# An antibody Fv against a Phytoactinopolyspora molybdenum-transport protein

A lone tryptophan marks this site on the molybdenum ABC transporter substrate-binding protein from Phytoactinopolyspora. It sits in a helix, near other hydrophobic residues and aspartate-bearing loops.

Target sequence, possibly a single domain: MTRMTRFTALAAAVAIALPLASCGGDADYCDTVQDVMDEYQGFGVDDPADSDGINELASSIEDIADAAPDDIESDWRVTADALRTLADMDDPEVLDPETQQQFEEAQPSFDNISQHVMDECDIDLA

Starting Fv: VH: EVQLVESGGGLVQPGGSLRLSCAASGFIFLLLTMSWVRQAPGKGLEWVANIDPGGGDTYYLDSLKGRFTISRDNAKNSLYLQMNSLRAEDTAVYYCARYIGIFSSALDPWGQGTLVTVSS VL: DIQMTQSPSSLSASVGDRVTITCRASQGINRKLAWYQQKPGKAPKLLLYAASILASGVPSRFSGSGSGTDFTLTISSLQPEDFATYYCQQGYSGKYTFGQGTKVEIK

Predicted complex (target, then binder):
């Protein structure tokens, strides 16, 4: 009867799991965030009639989401989706209720992103 | 050109009420947090309130909570400050300002301000 | 609330001088600090944000440094138009605070 089998299996499983969870994906994520921040100062688009510009920012945010860790990916996608809804408005000068509601619902995601990027990347989006 | 234009200031008696407005143009108002900041004559800047883009979350200087209400009308590109139970120490120039971007806490641009005078 | 303390409260300087203004936060605010310039009768103007990033149109003689609690604004060679009052502002919490201001006067 070998008591060593229980101890050995537990130790091996723990050691293997830790290195794989922190692979170079985080470096790609932080680089992508920095690139988008450099191109879009403050993650902003000034012209509400520039639907192409709004969609370009949304595409860049989707690139961030594609590189993002699982615990923040959905927050980036919620942000991109809100921007795409804004870009799709029939009249860019007249805010519709659906777009306003989507930005209200996205606010927790904006807050999560700001904190997460600071914690993970040492990047202040502010 | 990005513009913020405050209005609604004036002379009011202690205990009175006043509503300030800020008209925004030249940017996507819905996208950005908006702020009120005040400055008493000869004094420094004092933050008053913030309102998030959707209008769901508001933040106030603790001493003003319950007397002042920040609000926004995104369909009209307008920011408001309802001021109740006014006191002499509320005498100040009131500035409207916006976040520089979605995630930024820095304020740019600022309006030119509207003077509120609370005096008997 | 996060208190912001500027030093000095005022200073006198000549054109061409190097000017340094410090700002201390009562707790860590990472790099969520902005600097503003205000001239008499005018609205404040953003100079720097994220502690060190120069706002659009601001001359390169302005620079910022710091992280955590201690921050510095530097004007490398003071110009006549730089005589003004300077404020720091923390943006770490939803309740912003400003420093008390630093007045830069002509000597």
């Amino acid at each position: 009867m070998t008591r060593m089998t229980r101890f050995t299996a537990l130790a091996a499983a723990v050691a293997i799991a830790l290195p794989l969870a922190s692979c170079g994906g985080d470096a790609d994520y932080c680089d992508t965030v920095q690139d988008v921040m450099d191109e879009y100062q403050g993650f902003g688009v000034d012209d509400p009639a520039d639907s192409d510009g709004i969609n370009e920012l949304a595409s860049s945010i989707e690139d961030i989401a594609d590189a993002a860790p699982d615990d923040i990916e959905s927050d980036w996608r919620v942000t991109a989706d809100a921007l795409r809804t804004l870009a799709d408005m029939d009249d860019p000068e007249v805010l519709d209720p659906e777009t306003q509601q989507q930005f209200e619902e996205a606010q927790p995601s904006f807050d999560n992103i700001s904190q997460h990027v600071m914690d993970e990347c040492d990047i202040d989006l502010a | 050109e990005v513009q913020l234009v405050e209005s609604g200031g004036g002379l009011v008696q202690p205990g009175g009420s006043l509503r300030l407005s800020c008209a925004a143009s030249g940017f996507i108002f819905l996208l950005l947090t908006m702020s009120w900041v005040r400055q008493a004559p000869g004094k420094g800047l004092e933050w008053v309130a913030n309102i998030d883009p959707g209008g769901g979350d508001t933040y106030y200087l603790d001493s003003l909570k319950g007397r002042f209400t920040i609000s926004r009308d995104n369909a009209k590109n307008s920011l408001y400050l309802q001021m109740n139970s006014l006191r002499a120490e509320d005498t100040a120039v009131y500035y409207c300002a916006r976040y520089i971007g979605i995630f930024s806490s820095a304020l740019d641009p600022w309006g030119q301000g509207t003077l509120v005078t609370v005096s008997s | 609330d996060i208190q912001m303390t500027q030093s000095p409260s005022s200073l006198s300087a000549s054109v061409g001088d190097r000017v340094t203004i410090t700002c201390r936060a009562s707790q860590g605010i990472n790099r969520k600090l902005a600097w503003y310039q205000q001239k008499p009768g005018k609205a404040p103007k953003l100079l720097l944000y994220a502690a060190s990033i120069l706002a659009s149109g601001v001359p390169s003689r302005f620079s910022g440094s710091g992280s955590g609690t201690d921050f510095t604004l530097t004007i490398s060679s003071l110009q006549p138009e730089d005589f003004a009052t300077y404020y720091c502002q923390q943006g770490y919490s939803g309740k912003y605070t400003f420093g008390q201001g630093t007045k830069v006067e002509i000597k």

All structures were modelled, and every outcome reflects a prediction rather than a measured affinity. Numbering runs sequentially along each chain, without an antibody numbering scheme. The starting Fv was the first running best.

## Heavy CDR-H1 and its neighbours

The first candidate carried heavy I28W, replacing an isoleucine that lay against target Val45, Asp47, Pro48, Ile54 and Leu86. Predicted affinity was essentially unchanged, and the edit was not kept. The tryptophan hydrogen-bonded to the target Asp47 backbone and reached Ala49 and Pro92 but left Val45, apparently an even trade.

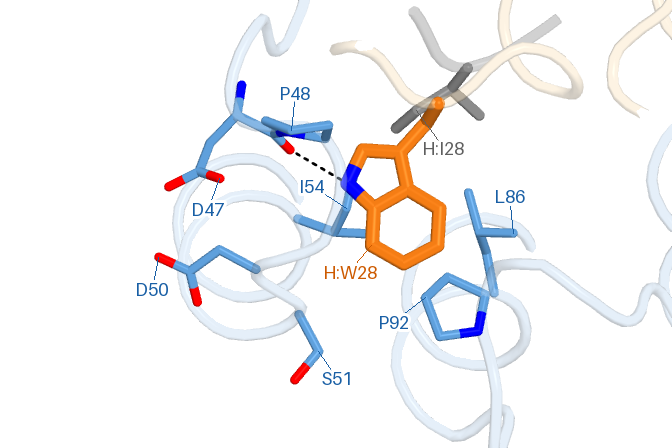
Heavy I28W near target Asp47, Pro48, Ile54 and Leu86, with the old side chain gray, the new one orange and target residues blue. In every panel, a dashed line is a polar contact in that particular model; a bond that most other predictions lack is treated as absent in the text.

Heavy F103L shrank the CDR-H3 ring that nestled among target Phe43, Phe110, Ile113 and Leu125. It was predicted to destabilize the complex. No reliable pose emerged; leucine may be too small for this partly aromatic pocket.

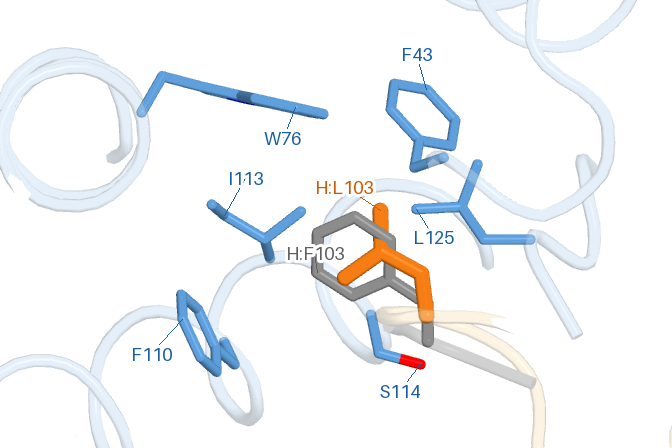
Heavy F103L laid onto the earlier pose, with target Phe43, Trp76, Phe110 and Ile113.

Heavy I28T/L30A/T33W/P53A came next. Besides Ile28, it altered Leu30, which touched target Leu95 and Phe103, Thr33, which had no lasting contact, and Pro53, which grazed target Gln107. Predicted affinity was lower. The pose was uncertain, and lost hydrophobic surface is one possible cause.

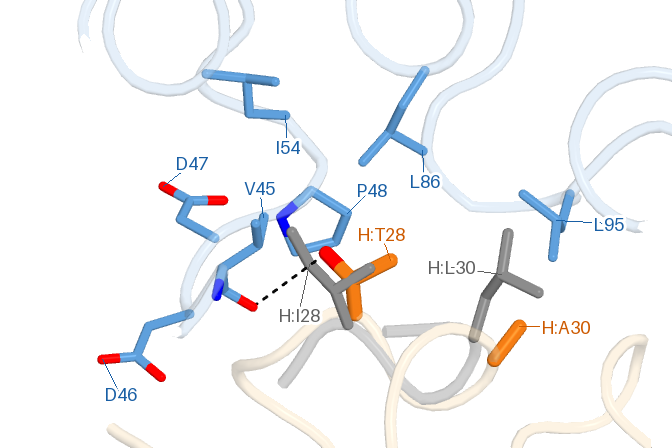
Heavy I28T/L30A near target Pro48, Ile54, Leu86 and Leu95.

## Around heavy CDR-H3

Heavy G101L was paired with light Y49S. The glycine had skimmed target Gly42, while the framework tyrosine rested on target Gln41 and Ala126. The pair was predicted to destabilize the complex. Without a dependable pose, crowding of the loop could not be distinguished from loss of the tyrosine's packing.

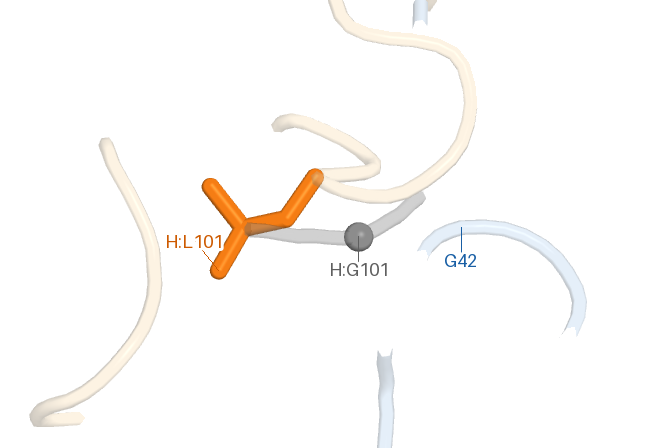
Heavy G101L laid onto the earlier pose beside target Gly42.

Another candidate combined heavy F103V, in the pocket, with light N30F, whose asparagine touched target Met118. Predicted affinity fell. The Fv could not be placed with confidence; valine probably underfilled the pocket, though the light edit may have contributed.

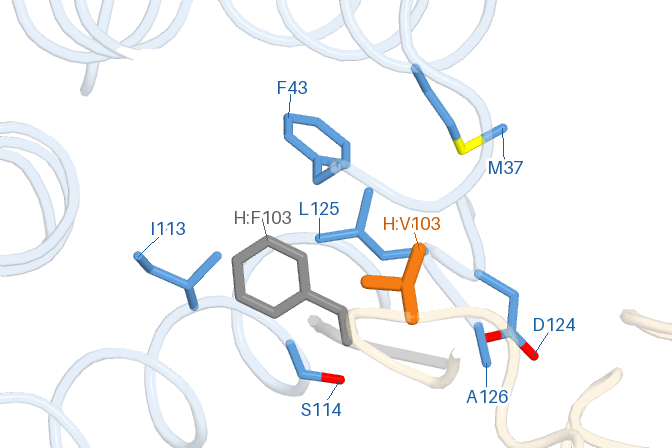
Heavy F103V laid onto the earlier pose near target Phe43, Ile113 and Leu125.

Heavy F103I/S104Y changed the same ring and the adjacent serine, which lay against target Ala126. Here too, predicted affinity was lower. The pose was unresolved, and either losing the ring or adding bulk beside it could have been responsible.

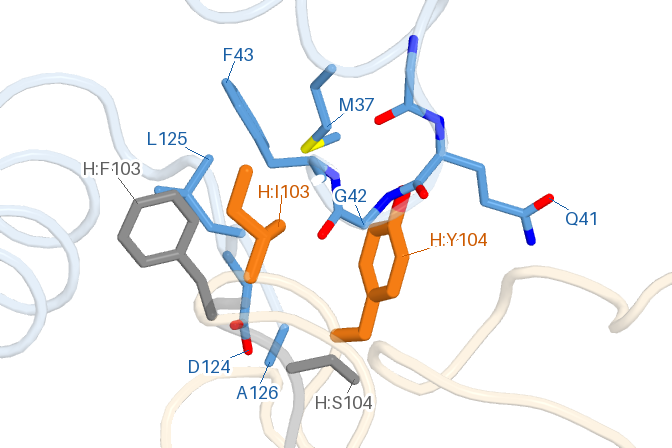
Heavy F103I/S104Y laid onto the earlier pose near target Gln41, Phe43 and Ala126.

Heavy S104W changed only that serine next to target Ala126. The edit was predicted to destabilize the complex. Its contacts could not be trusted, but the result suggests little room for a large ring there.

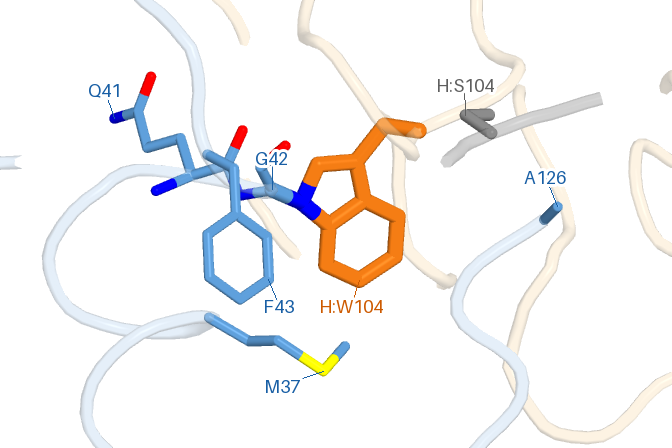
Heavy S104W with target Met37, Gln41, Gly42, Phe43 and Ala126.

Heavy G101S/F103L put a small polar residue beside target Gly42 and again replaced the pocket phenylalanine. Predicted affinity dropped, and no clear pose formed. Since F103L had done the same alone, this said little about the serine.

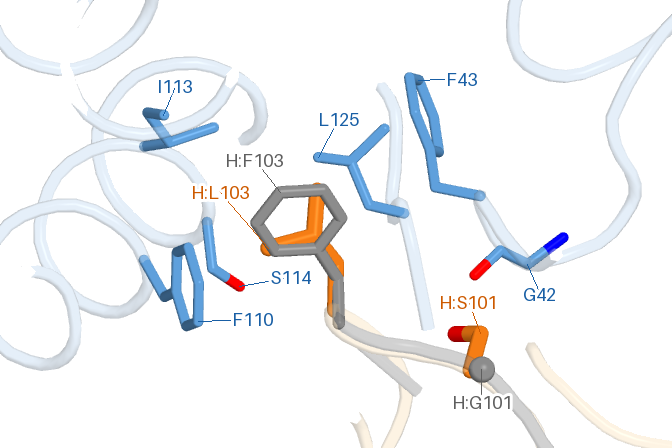
Heavy G101S/F103L laid onto the earlier pose near target Gly42, Phe43 and Phe110.

Heavy L31V/D52S/G54Y/F103K spanned all three heavy loops. Leu31 had touched target Phe103, Asp52 met target Gln107 near the like-charged Asp111, and Gly54 brushed target Gln100, Glu104 and Gln107; heavy Phe103 occupied the pocket. The combination was predicted to destabilize the complex. Placement was uncertain, and a charge in the hydrophobic pocket is a plausible but unisolated cause.

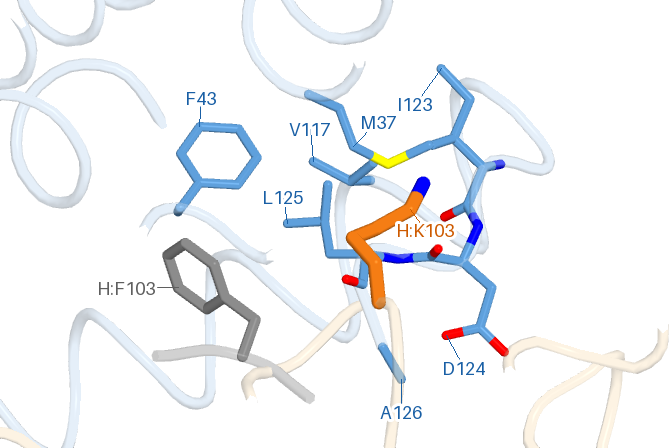
Heavy F103K laid onto the earlier pose near target Phe43, Val117 and Leu125.

Heavy G101P replaced only the glycine bordering target Gly42. Predicted affinity was lower, with no convincing pose. The loop may need glycine's flexibility or small size, especially as the backbone of neighbouring heavy Ile102 hydrogen-bonded to the target.

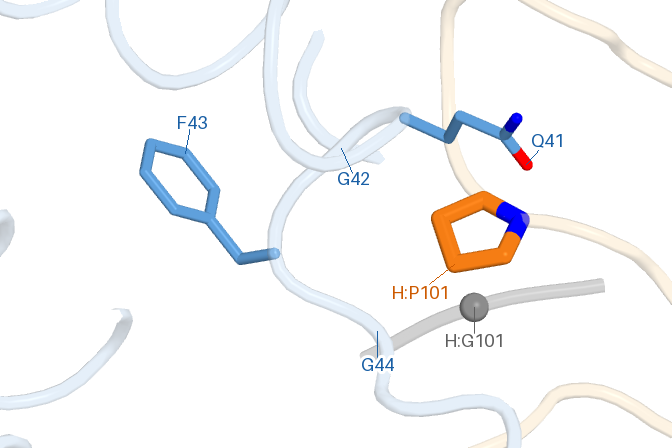
Heavy G101P beside target Gln41, Gly42, Phe43 and Gly44.

## Light CDR-L1 and the target's C-terminus

Light K32V removed a lysine that hydrogen-bonded to target Ser114 and held target Asp124 through packing, a backbone hydrogen bond and a salt bridge. It was predicted to stabilize the complex and became the running best. Valine packed against target Asp124 and Ala126, while heavy Leu30 gained target Thr99 and Gln100. A compact side chain may have let the Fv seat better, outweighing the lost polar bonds.

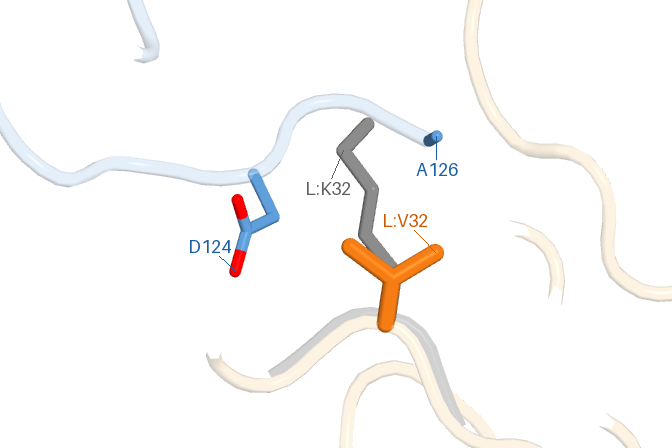
Light K32V with target Asp124 and Ala126, the old binder laid onto the new pose.

## The heavy loops and light framework

On that background came heavy I28T/L30A/Y99W/I100Y. Ile28 had contacted target Pro48, Ile54 and Leu86, and Leu30 target Leu95, Thr99, Gln100 and Phe103. Tyr99 had no persistent partner, and Ile100 only grazed target Gln41 and Gly44. Predicted affinity was far lower, and the pose was unreliable. Both candidates containing I28T/L30A had lost ground, hinting that those hydrophobic residues mattered, although the pair was never tested alone.

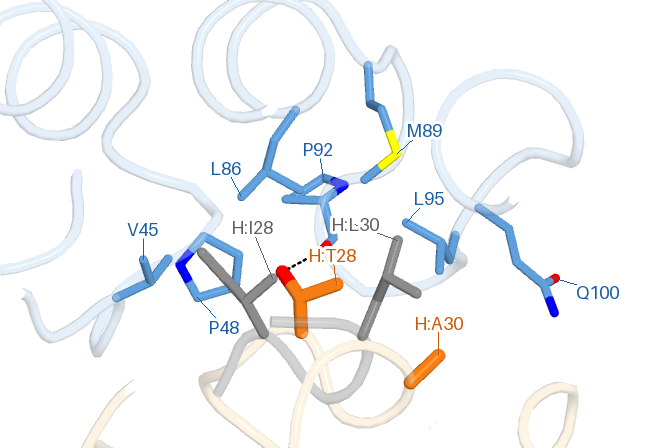
Heavy I28T/L30A near target Pro48, Leu86, Leu95 and Gln100.

Heavy G26D/I28W/I100K was then combined with light Y49L. Heavy Gly26 had skimmed target Asp46 and Pro48, heavy Ile28 and Ile100 sat as just described, and light Tyr49 touched target Gln41. The set was predicted to stabilize the complex greatly and became the running best.

The pose shifted. Heavy Asp26 met target Pro48, heavy Trp28 added target Leu83, and heavy Lys100 packed on target Gln41 and formed a salt bridge with Asp46. Light Leu49 retained target Gln41, which gained a backbone hydrogen bond with light Ser56, and heavy Phe27 reached target Met89 and Pro92. Lysine suits this acidic loop, but no edit can take sole credit, and I28W alone had been neutral earlier.

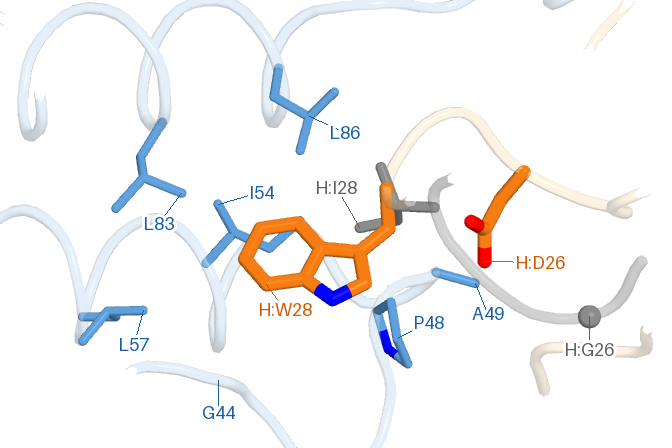
Heavy G26D/I28W near target Pro48, Ile54, Leu83 and Leu86.

The next candidate joined heavy L31W, where leucine touched target Leu86 and Phe103, with light L49F, beside target Gln41. Predicted affinity fell sharply. The tryptophan reached target Ala82, Leu83, Phe103 and Phe110, and the phenylalanine added target Gly42. However, heavy Ile102 lost target Leu83 and light Asn30 lost target Asp124, so the extra bulk may have displaced useful packing.

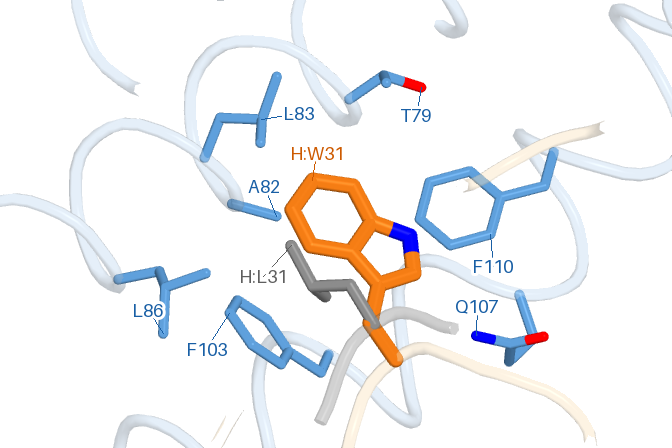
Heavy L31W among target Ala82, Leu83, Leu86, Phe103 and Phe110.

## Light CDR-L3 and heavy CDR-H3

Light Y92N replaced a tyrosine in marginal contact with target Asp124. It was predicted to destabilize the complex severely. Asparagine made the same faint contact, and light Leu54 gained a backbone hydrogen bond with target Gln41, so the contacts did not explain the loss.

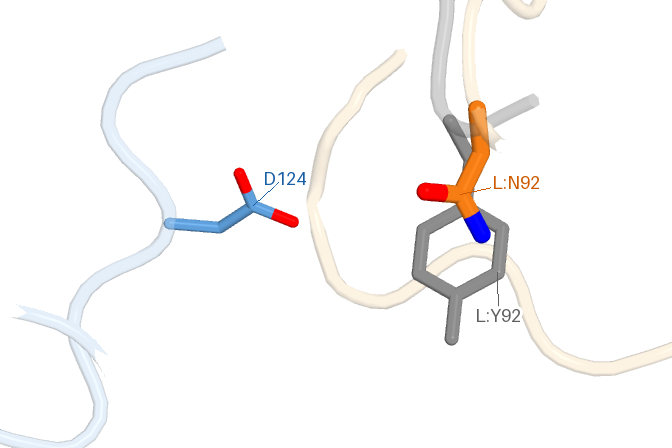
Light Y92N beside target Asp124.

Light Y92K offered a positive charge at the same spot by target Asp124. Predicted affinity held about level, and the running best stayed. Lysine formed a salt bridge with that aspartate, perhaps offset by heavy Ile102 losing target Leu83.

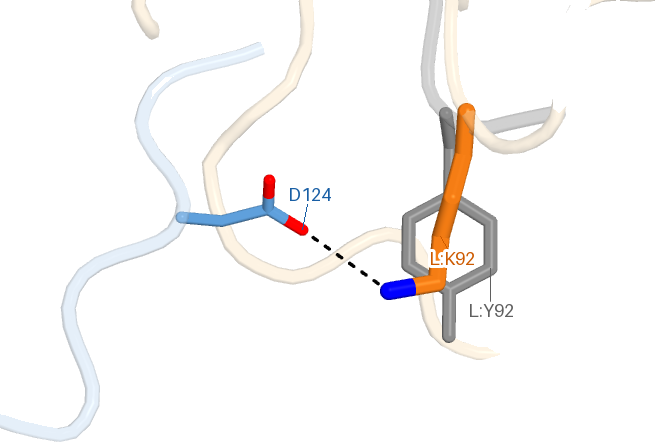
Light Y92K beside target Asp124.

Heavy Y99H/S105T changed a tyrosine with no regular target contact and a serine that just reached target Ala126. Predicted affinity was higher, and this became the running best. Threonine packed against Ala126, while histidine still had no steady partner, and heavy Glu1 came near the like-charged target Asp47. The added methyl group may have helped, but an indirect effect of histidine cannot be excluded.

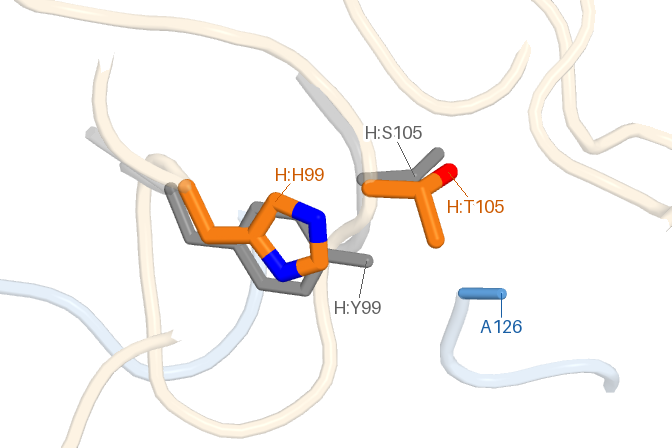
Heavy Y99H/S105T with target Ala126.

## What the target wants

The overall best carried heavy G26D/I28W/Y99H/I100K/S105T and light K32V/Y49L. Its predicted affinity was far higher than the starting Fv's, with a confidently modelled interface.

Final Fv: VH: EVQLVESGGGLVQPGGSLRLSCAASDFWFLLLTMSWVRQAPGKGLEWVANIDPGGGDTYYLDSLKGRFTISRDNAKNSLYLQMNSLRAEDTAVYYCARHKGIFSTALDPWGQGTLVTVSS VL: DIQMTQSPSSLSASVGDRVTITCRASQGINRVLAWYQQKPGKAPKLLLLAASILASGVPSRFSGSGSGTDFTLTISSLQPEDFATYYCQQGYSGKYTFGQGTKVEIK

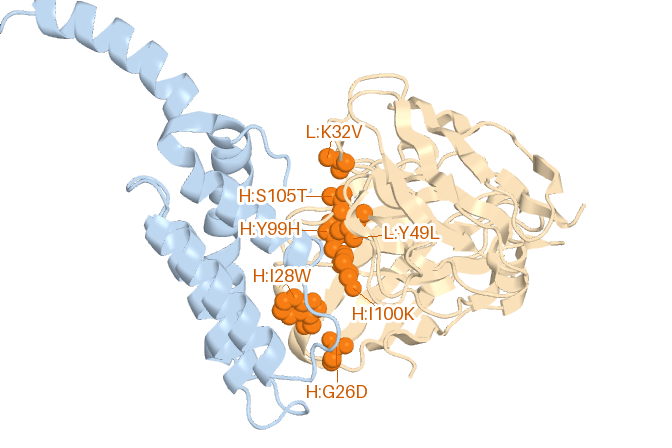
The final complex, with the target pale blue, the binder pale orange and side chains that differ from the start as orange spheres.

The predictions favored phenylalanine at heavy 103, against target Phe43, Trp76, Phe110, Ile113 and Leu125. Beside it, heavy Ile102 supplied hydrophobic packing and a backbone hydrogen bond, flanked by small residues at heavy 101 and 104. A second hydrophobic patch used heavy Phe27, Trp28, Leu30 and Leu31 to cover target Pro48, Leu83, Leu86, Pro92, Leu95 and Phe103.

At the edges, the favored design placed heavy Lys100 by target Asp46, light Leu49 and Ser56 by target Gln41, and compact light Val32 and heavy Thr105 by target Ala126. Light 92 accepted tyrosine or lysine.

The predictions argued against replacing heavy Phe103, and against proline at heavy 101, tryptophan at heavy 104 and asparagine at light 92. Combinations that trimmed heavy 28 and 30, or enlarged heavy 31 and light 49, were also disfavored. A salt bridge to target Asp124 was not enough by itself to raise predicted affinity.